# Fitting a nanobody to a DUF4142 protein

This site asks a binder to cover nonpolar surface without stranding the charges around it. The target, a DUF4142 domain-containing protein from Pirellulaceae, presents helices and loops in which acidic and basic side chains lie among aromatic and aliphatic ones. Every structure and every verdict on binding here is computed rather than measured.

Target sequence: MYAVIALTAFLVSADYDAAIDKLAADPKTASHAHDTLSDAGTEAFPALLGRINDKTVIDNGLFHGATIHKPTIGRVSFEIIQYQIESAWPKGFRDHYALSEQNAAAWLKKHDGLSITQMRIRACADSIDSLSREIETGGITEFRLKNLSFLHDRLGKILDDAKQKQ

Starting nanobody: QVQLVETGGGLVQAGGSLRLSCATSGFTLSNYNAGWYRQAPGKERELVASIDTFGDTEYADSVKGRFTISRDNAKNTISLEMNSLKPDDTAVYYCNIWYGRDGLFQNWGQGTQVTVSS

Co-folded model of the target and the binder:
């Protein structure tokens, strides 16, 4: 049984590594690869994390953003991880994301074995803690209260989604 | 191939209603943020409404309480229900999807014209 389990784990990792390479392919192939990695949830995280420092430039027109026109495979790999856990905050909010390119490896190691739902809850709690500490040192402002209210509502939606899946 | 196609625009009297629809294909809609933008003549394109993968919505102040964004991931559809329309809402409306904090995977439809007469 150990050889079968090890071979299965190797084949799953090889599939995700191939999908990550395809992020730099033609737009149709890259779109399917992105969906494959996103749909895999936490199962793809080890392969994505292993590529977070990959400097290969993606120049297929598909993954351009507002400030980054030609991201690297590493940047997109980080975004797939972060987005699965935290999504994107609404335009105009201060950024208190739990994950960064710099901390992703340590954060995922610390929370190894958690489900995606548990990671979403943990990340939201980390963001609330970060913002709460900013309030403690910088005081109450309308902007900080708006951000805290957003995180509170986000947590409620994560919990509602979790209940529907039980 | 990635496609977004807007429908439901047209000419409507002030105070009227329209429902815009965006049909998507070539990707899994539930993995992406979705939104509606508009561009009036001589103005920059502006975000009207957005909905993220957690169901959080955001609206421009000028449309709050009048417009409602929704998504049906099973039907690959993003919708904008527009009520109490005003002449100032006249614009080309675009649906858009994006991914990540940097707005990667930006894809736009062709747009649909909404004209509100007084």
């Amino acid at each position: 049984m150990y050889a079968v389990i090890a071979l299965t784990a190797f084949l799953v990792s090889a599939d995700y590594d191939a999908a990550i390479d395809k992020l730099a392919a033609d737009p149709k192939t890259a779109s399917h690869a992105h969906d494959t990695l996103s749909d895999a949830g936490t199962e793809a995280f080890p392969a994505l994390l292993g590529r977070i420092n990959d400097k290969t430039v993606i120049d297929n027109g598909l993954f351009h953003g507002a400030t980054i026109h030609k991201p690297t495979i590493g940047r997109v790999s980080f975004e797939i991880i972060q987005y699965q856990i935290e999504s994107a905050w609404p335009k105009g909010f201060r950024d208190h994301y739990a994950l960064s390119e710099q901390n992703a490896a340590a954060w995922l190691k610390k929370h190894d074995g958690l489900s995606i739902t548990q990671m979403r809850i943990r990340a939201c709690a980390d963001s609330i803690d970060s913002l709460s500490r900013e309030i403690e040192t910088g005081g109450i402002t309308e902007f900080r209260l708006k951000n805290l209210s957003f995180l509170h509502d986000r947590l409620g939606k994560i919990l509602d989604d979790a209940k529907q899946k039980q | 191939q990635v496609q977004l196609v807007e429908t439901g625009g047209g000419l409507v009297q002030a105070g009227g209603s329209l429902r815009l629809s965006c049909a998507t294909s070539g990707f899994t809609l539930s993995n992406y943020n979705a939104g509606w933008y508009r561009q009036a003549p001589g103005k920059e394109r502006e975000l009207v409404a957005s909905i993220d993968t957690f169901g959080d919505t955001e609206y421009a102040d000028s449309v709050k309480g009048r417009f409602t964004i929704s998504r049906d991931n099973a039907k690959n559809t993003i919708s904008l229900e527009m009520n109490s329309l005003k002449p100032d809402d006249t614009a080309v409306y675009y649906c858009n999807i994006w991914y990540g904090r940097d707005g990667l995977f930006q894809n736009w439809g062709q747009g649909t014209q909404v004209t509100v007469s007084s």

Numbering runs sequentially along each chain, not by an antibody scheme. At the outset, the nanobody's CDR1 loop lies along the target helix bearing His34 and Asp35, CDR2 meets target Ser87 and Arg154, and CDR3 reaches target Glu79 and the loop around Phe63. All replacements are in the nanobody. Each mutant is built from, and compared with, the working design, meaning the best so far.

## The CDR2 tip and the middle of CDR3

Grafting p.Phe54Ala onto the starting nanobody greatly loosens its predicted grip. The phenyl ring lies against target Glu86, Ser87, Arg120, Arg154 and Ile158, whereas the alanine mutant finds no reliable placement. Arginine stems offer nonpolar surface, and a methyl group is probably too small to cover them. Phe54 stays.

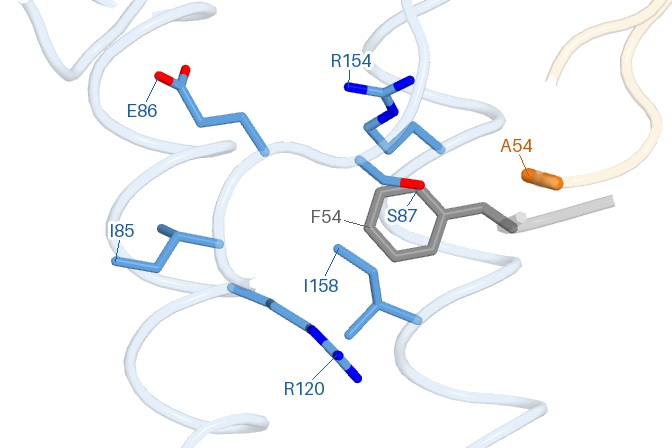
The site of p.Phe54Ala near target Arg120, Arg154 and Ile158, with the old side chain gray, the new one orange and target residues blue. Here and below, any dashes link polar atoms that lie close in one sampled model; the discussion ignores those that don't recur across predictions.

Should p.Gly100Val and p.Arg101Tyr be adopted, the target is expected to be held far more weakly. Gly100 only grazes the target, while Arg101 rests on target Gln82 and Tyr97 and pairs with Asp95. No convincing complex emerges. Valine may restrict the loop, or the positive charge may be missed; neither replacement is kept.

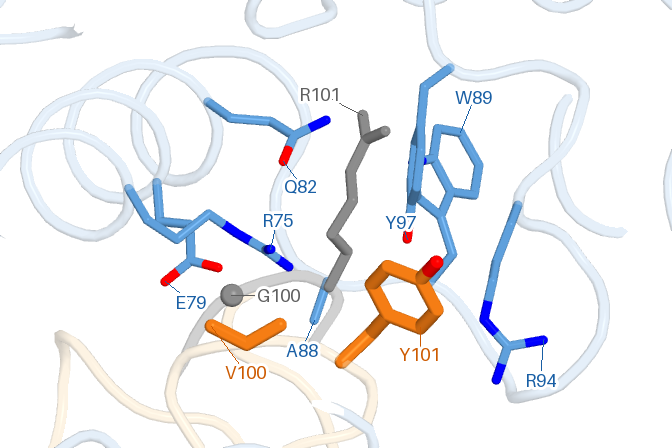
Replacements p.Gly100Val and p.Arg101Tyr, with target Glu79, Gln82 and Tyr97.

If p.Thr53Leu is introduced, binding is predicted to improve. Threonine touches target Tyr83 and hydrogen-bonds to Ser87. Leucine spreads across target Tyr83, Gln84 and Ser87 while its backbone bonds to Tyr83 and Ser87, and nanobody Asp52 gains a bond to that same serine. The larger side chain seems to add packing without leaving the polar groups unpartnered. Leu53 joins the working design.

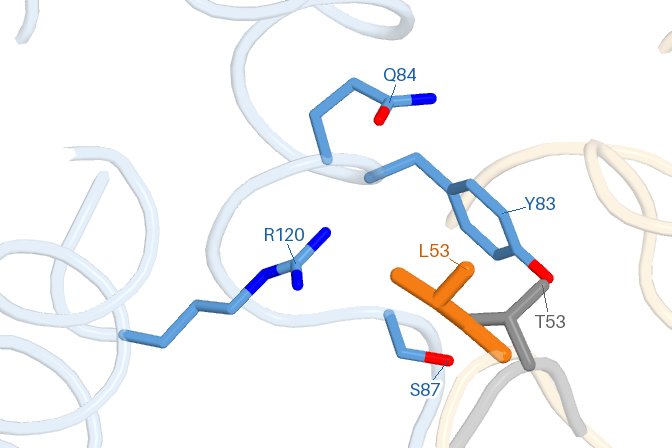
Replacement p.Thr53Leu beside target Tyr83, Gln84 and Ser87.

## CDR1 and the CDR3 tip

Introducing p.Thr28Val and p.Asp102Phe sharply decreases computed affinity. Thr28 bonds through its backbone to target Asp35, and Asp102 pairs with target Arg75, touches Ile68 and shares a backbone bond with Ala66. Two nonpolar groups may suit these charged surroundings poorly, but the mutant cannot be placed with confidence, and it is set aside.

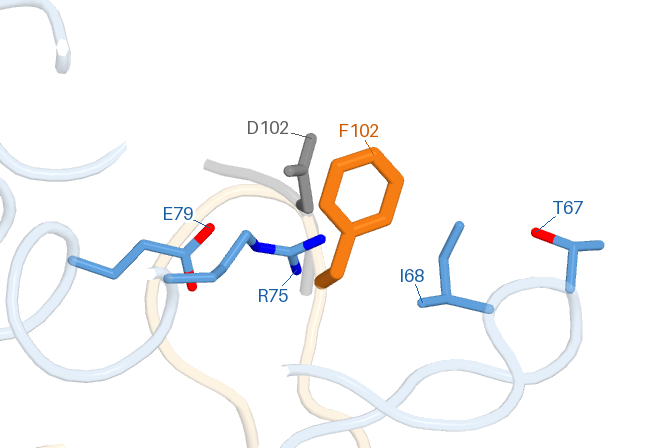
Replacement p.Asp102Phe among target Thr67, Ile68, Arg75 and Glu79.

For p.Tyr32Asp with p.Asp102Thr, predicted affinity is severely compromised. Tyr32 both leans on and hydrogen-bonds to target His34, and Asp102 supplies the charge that pairs with target Arg75. With ring and charge removed together, no trustworthy complex remains to show which matters more. The working design is unchanged.

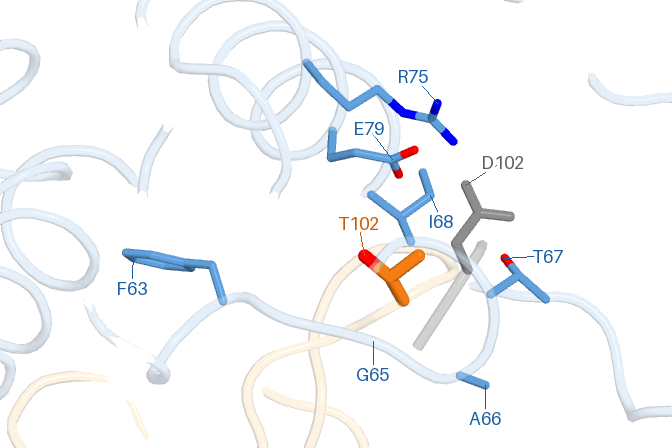
Replacement p.Asp102Thr, laid onto the earlier design's pose, near target Ile68, Arg75 and Glu79.

## Along the central helix

The pair p.Phe54Leu and p.Leu104Tyr comes next, and modelled binding worsens. Leu54 only brushes target Arg120, Arg154 and Ile158, which phenylalanine covers. Position 104 leaves target Glu79 for packing and a backbone bond at His64. That exchange apparently fails to offset the looser CDR2, or adds to the damage, and both are dropped.

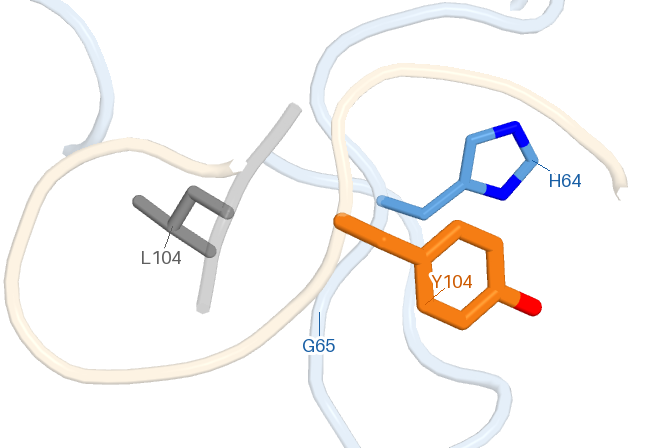
Replacement p.Leu104Tyr by target His64 and Gly65, with the old binder laid onto the new pose.

Grafting p.Tyr99Phe and p.Arg101Lys onto the working design improves its predicted grip. Phe99 gives up a hydrogen bond to the backbone of target Ile80, but keeps its seat on His34, Glu79, Ile80 and Tyr83 and adds Phe63. Lys101 loses a salt bridge to target Glu101, gains contact with Phe78 and, in this model, avoids a close approach to Arg75. A plain ring may suit the largely nonpolar recess, though neither replacement is tested alone. Both are carried forward.

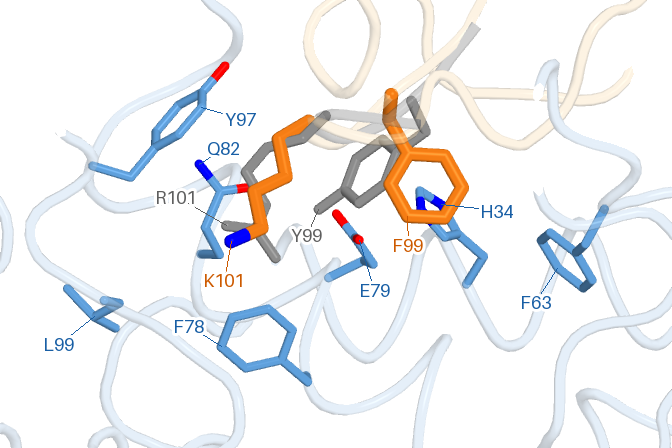
Replacements p.Tyr99Phe and p.Arg101Lys, with target His34, Phe63, Phe78 and Tyr97.

Should p.Tyr32Ile and p.Leu53Ser be adopted, the predicted hold becomes far weaker. Ile32 keeps a backbone bond to target Tyr83 but loses His34. Ser53 hydrogen-bonds to target Tyr83 and Ser87, yet no longer packs against Gln84 or Ser87, and nanobody Phe54 and Phe99 also shed contacts. Hydrogen bonds appear to be a poor substitute for the lost packing, so Tyr32 and Leu53 remain.

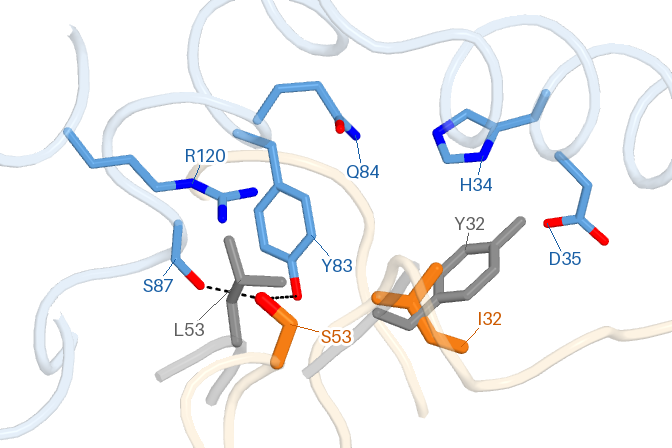
Replacements p.Tyr32Ile and p.Leu53Ser, with target His34, Tyr83, Gln84 and Ser87.

If p.Leu53Thr and p.Asp102Ser are introduced, binding is expected to weaken. Threonine retains only the packing against target Tyr83. Ser102 trades the salt bridge with target Arg75 for hydrogen bonds to Glu79 and contact with Pro71. Undoing the earlier leucine gain could explain the result, leaving serine's own effect uncertain. Neither is retained.

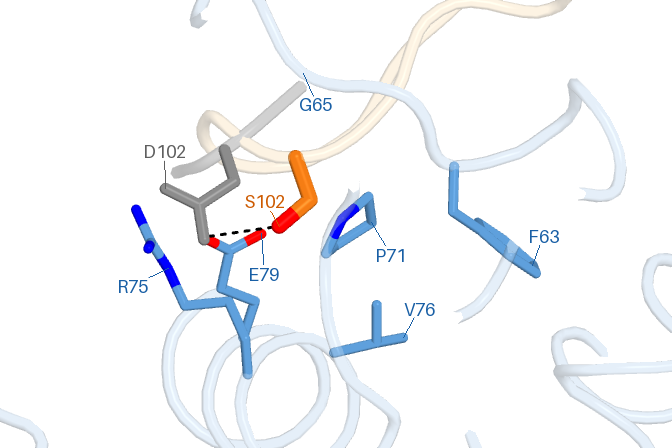
Replacement p.Asp102Ser near target Pro71, Arg75 and Glu79, with the old binder laid onto the new pose.

## The target loop and the charged rims

Introducing p.Asp102Gly and p.Gln106Leu decreases predicted affinity. Glycine abandons target Ile68 and Arg75 and makes no lasting contact. Leu106 reaches target Leu62, where glutamine merely skims the loop, but nanobody Lys101 and Leu104 both lose their hold on target Glu79. A more flexible CDR3 may be responsible, and the mutant is discarded.

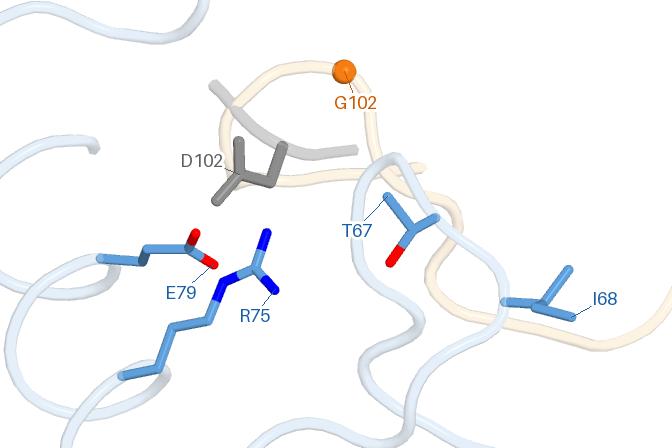
Replacement p.Asp102Gly, with target Thr67, Ile68, Arg75 and Glu79.

For p.Thr28His with p.Asn31Gln, computed affinity is essentially unaltered. The side-chain hydrogen bond at position 28 moves from target Asp35 to Asp39. Position 31 keeps target Ser38 and Asp39 while exchanging Asp35 for Gln84. This acidic edge seems to accept different polar partners, and the working design stays as it is.

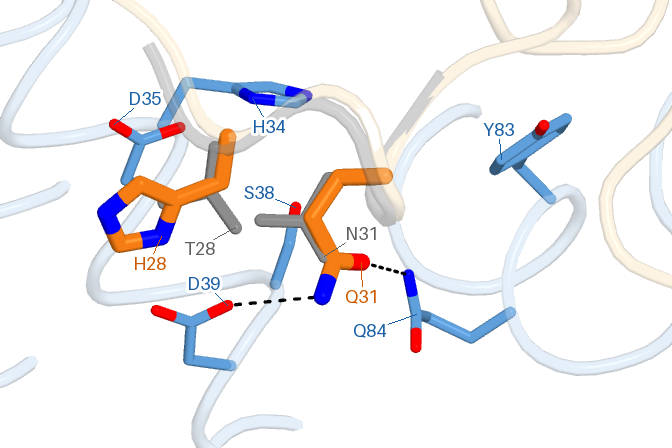
Replacements p.Thr28His and p.Asn31Gln beside target Asp35, Ser38, Asp39 and Gln84.

The next mutant carries p.Asp52Thr and p.Leu104Lys, and modelled binding worsens. Threonine cannot reproduce the salt bridge from Asp52 to target Arg154. Lys104 settles by target His64 and Ala66, away from Val76 and Glu79, where leucine sits. Either the broken ion pair or the uncovered helix could account for the loss. Neither replacement is kept.

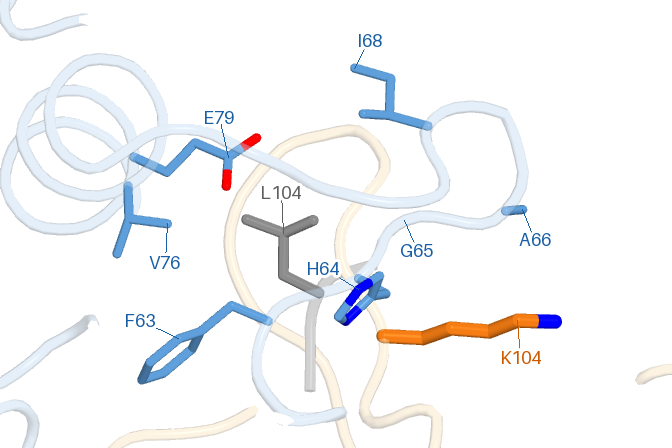
Replacement p.Leu104Lys among target His64, Ala66, Val76 and Glu79.

Grafting p.Asp102Asn and p.Asn107Phe onto the working design tightens its predicted grip. Asp102 pairs with target Arg75 but sits close to the like charge of Glu79. The neutral amide forgoes the pairing and hydrogen-bonds to target Glu79 and Thr67 instead. Phe107 lies against target Ser31 and Leu62, where asparagine hardly makes contact, and nanobody Leu104 and Phe105 gain packing too. Relief of repulsion and added burial may both contribute, and both replacements are carried forward.

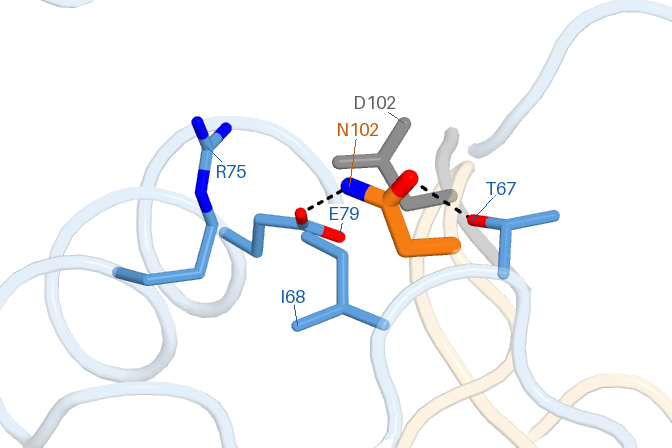
Replacement p.Asp102Asn, with target Thr67, Ile68, Arg75 and Glu79.

## The basic patch facing CDR2

Should p.Phe54Arg and p.Gly103Phe be adopted, the target is predicted to be held far more weakly. Arg54 bonds to the backbone of target Tyr83 and Gln84, but leaves Arg154 and Ile158 and brings positive charge next to Arg120. Nanobody Leu53 also loses its backbone bonds. Phe103, like glycine, scarcely meets the target, so position 54 is the likelier cause. The mutant is dropped.

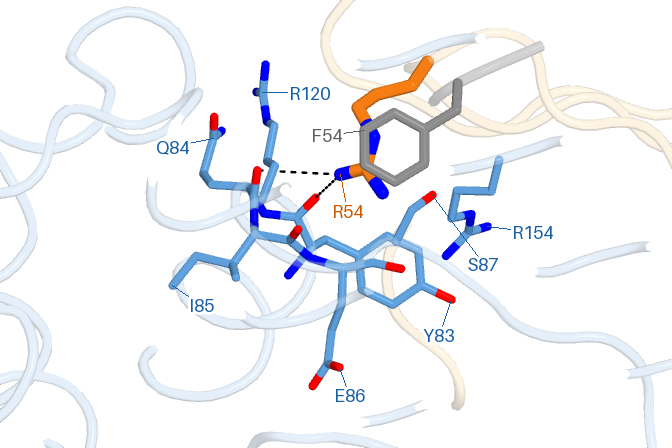
Replacement p.Phe54Arg near target Tyr83, Gln84, Arg120 and Arg154.

If p.Phe54Asp and p.Asp56Tyr are introduced, binding is expected to weaken greatly. The pair removes both the Phe54 ring and the salt bridges from Asp56 to target Arg154 and Lys157, and no dependable complex results. Although the patch is basic, the acid and the aromatic ring apparently cannot swap places. Phe54 and Asp56 stay.

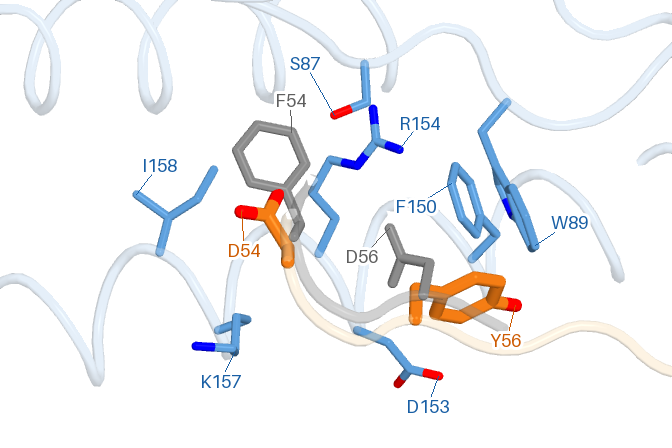
Replacements p.Phe54Asp and p.Asp56Tyr, with target Phe150, Arg154, Lys157 and Ile158.

## The CDR3 tip and its return strand

Introducing p.Asn102Asp and p.Leu104Val lowers computed affinity. The restored aspartate makes no stable contact, losing the amide's bonds to target Thr67 and Glu79. Valine still touches target Pro71 and Val76 but falls short of Phe63 and Glu79. Renewed repulsion and shorter reach are both plausible causes, and the working design stands.

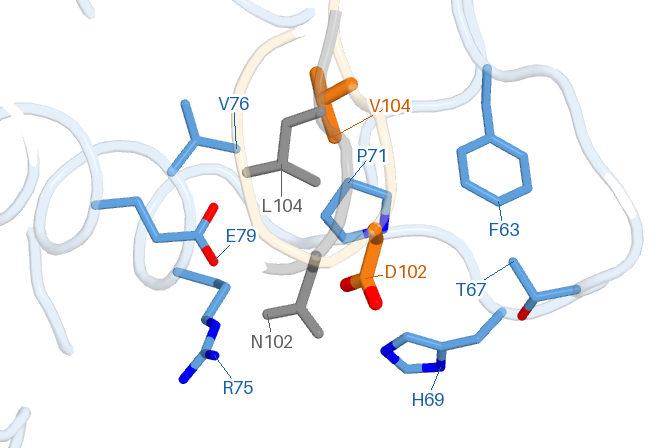
Replacements p.Asn102Asp and p.Leu104Val, with target Phe63, Thr67, Pro71, Val76 and Glu79.

For p.Phe27Leu with p.Phe107Tyr, predicted affinity is compromised. Position 27 makes little contact either way, while Tyr107 keeps target Leu62 but loses Ser31. Nanobody Glu58, Lys101 and Asn102 lose hydrogen bonds farther off, which the local contacts do not readily explain. Both phenylalanines remain.

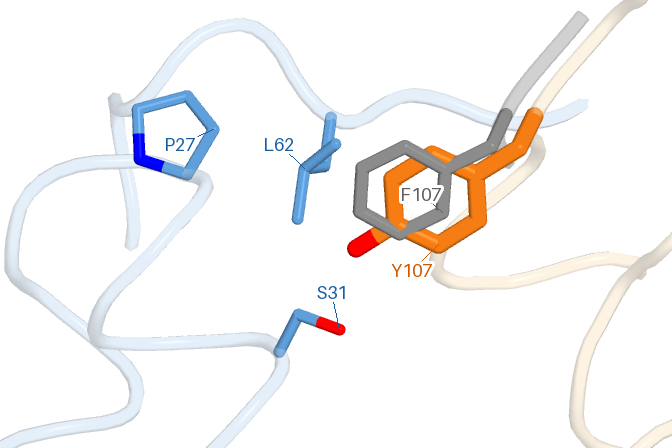
Replacement p.Phe107Tyr beside target Pro27, Ser31 and Leu62.

With p.Asn102Val on its own, modelled binding worsens. Valine preserves the contact with target Ile68 but none of asparagine's hydrogen bonds to Thr67 and Glu79. Since nothing else is replaced, this suggests that the polar network matters and that packing alone is not enough. Asn102 stays.

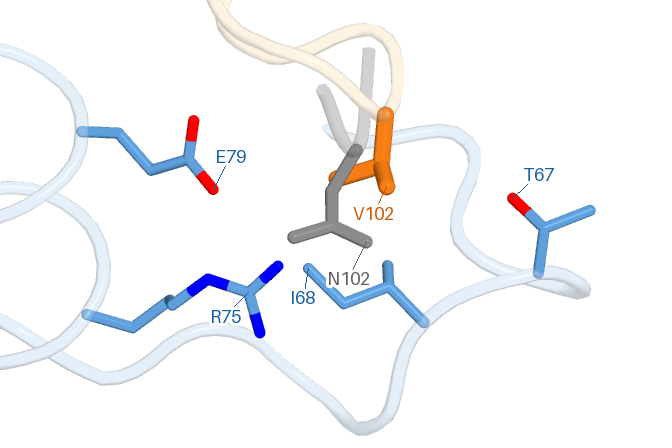
Replacement p.Asn102Val among target Thr67, Ile68, Arg75 and Glu79.

## The whole interface

The best design carries p.Thr53Leu, p.Tyr99Phe, p.Arg101Lys, p.Asp102Asn and p.Asn107Phe. It is predicted to bind far better than the starting nanobody, through a confidently modelled interface.

Final sequence: QVQLVETGGGLVQAGGSLRLSCATSGFTLSNYNAGWYRQAPGKERELVASIDLFGDTEYADSVKGRFTISRDNAKNTISLEMNSLKPDDTAVYYCNIWFGKNGLFQFWGQGTQVTVSS

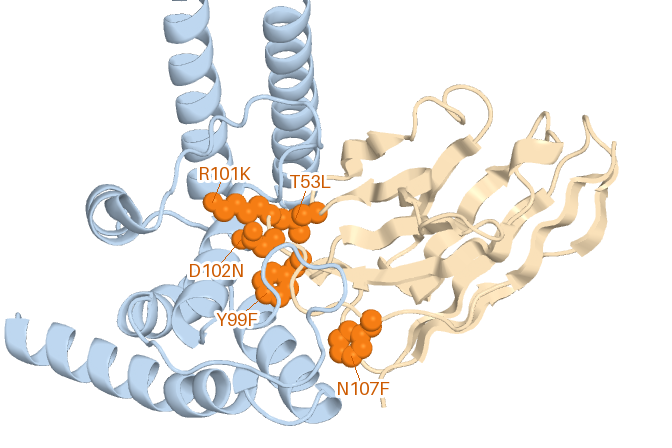
The final complex, with the target pale blue, the nanobody pale orange and side chains that differ from the start as orange spheres.

In CDR2, the predictions favor phenylalanine at 54, against target Arg120, Arg154 and Ile158, and leucine at 53, across target Tyr83, Gln84 and Ser87. Flanking aspartates at 52 and 56 answer the basic patch. At the CDR3 tip they favor asparagine at 102, a neutral partner for target Thr67 and Glu79. Single replacements support the choices at 53, 54 and 102; the rest are inferred from paired ones and from contacts.

Around these, the favored nanobody packs with Tyr32, Phe99, Leu104, Phe105 and Phe107, lays Lys101 against target Tyr97, and tolerates some polar variation at 28 and 31. The predictions argue against shrinking or charging position 54, shortening 53, removing the ring at 32, or giving up the CDR2 salt bridges. At 102 they disfavor a purely nonpolar side chain and, less certainly, an acid beside target Glu79.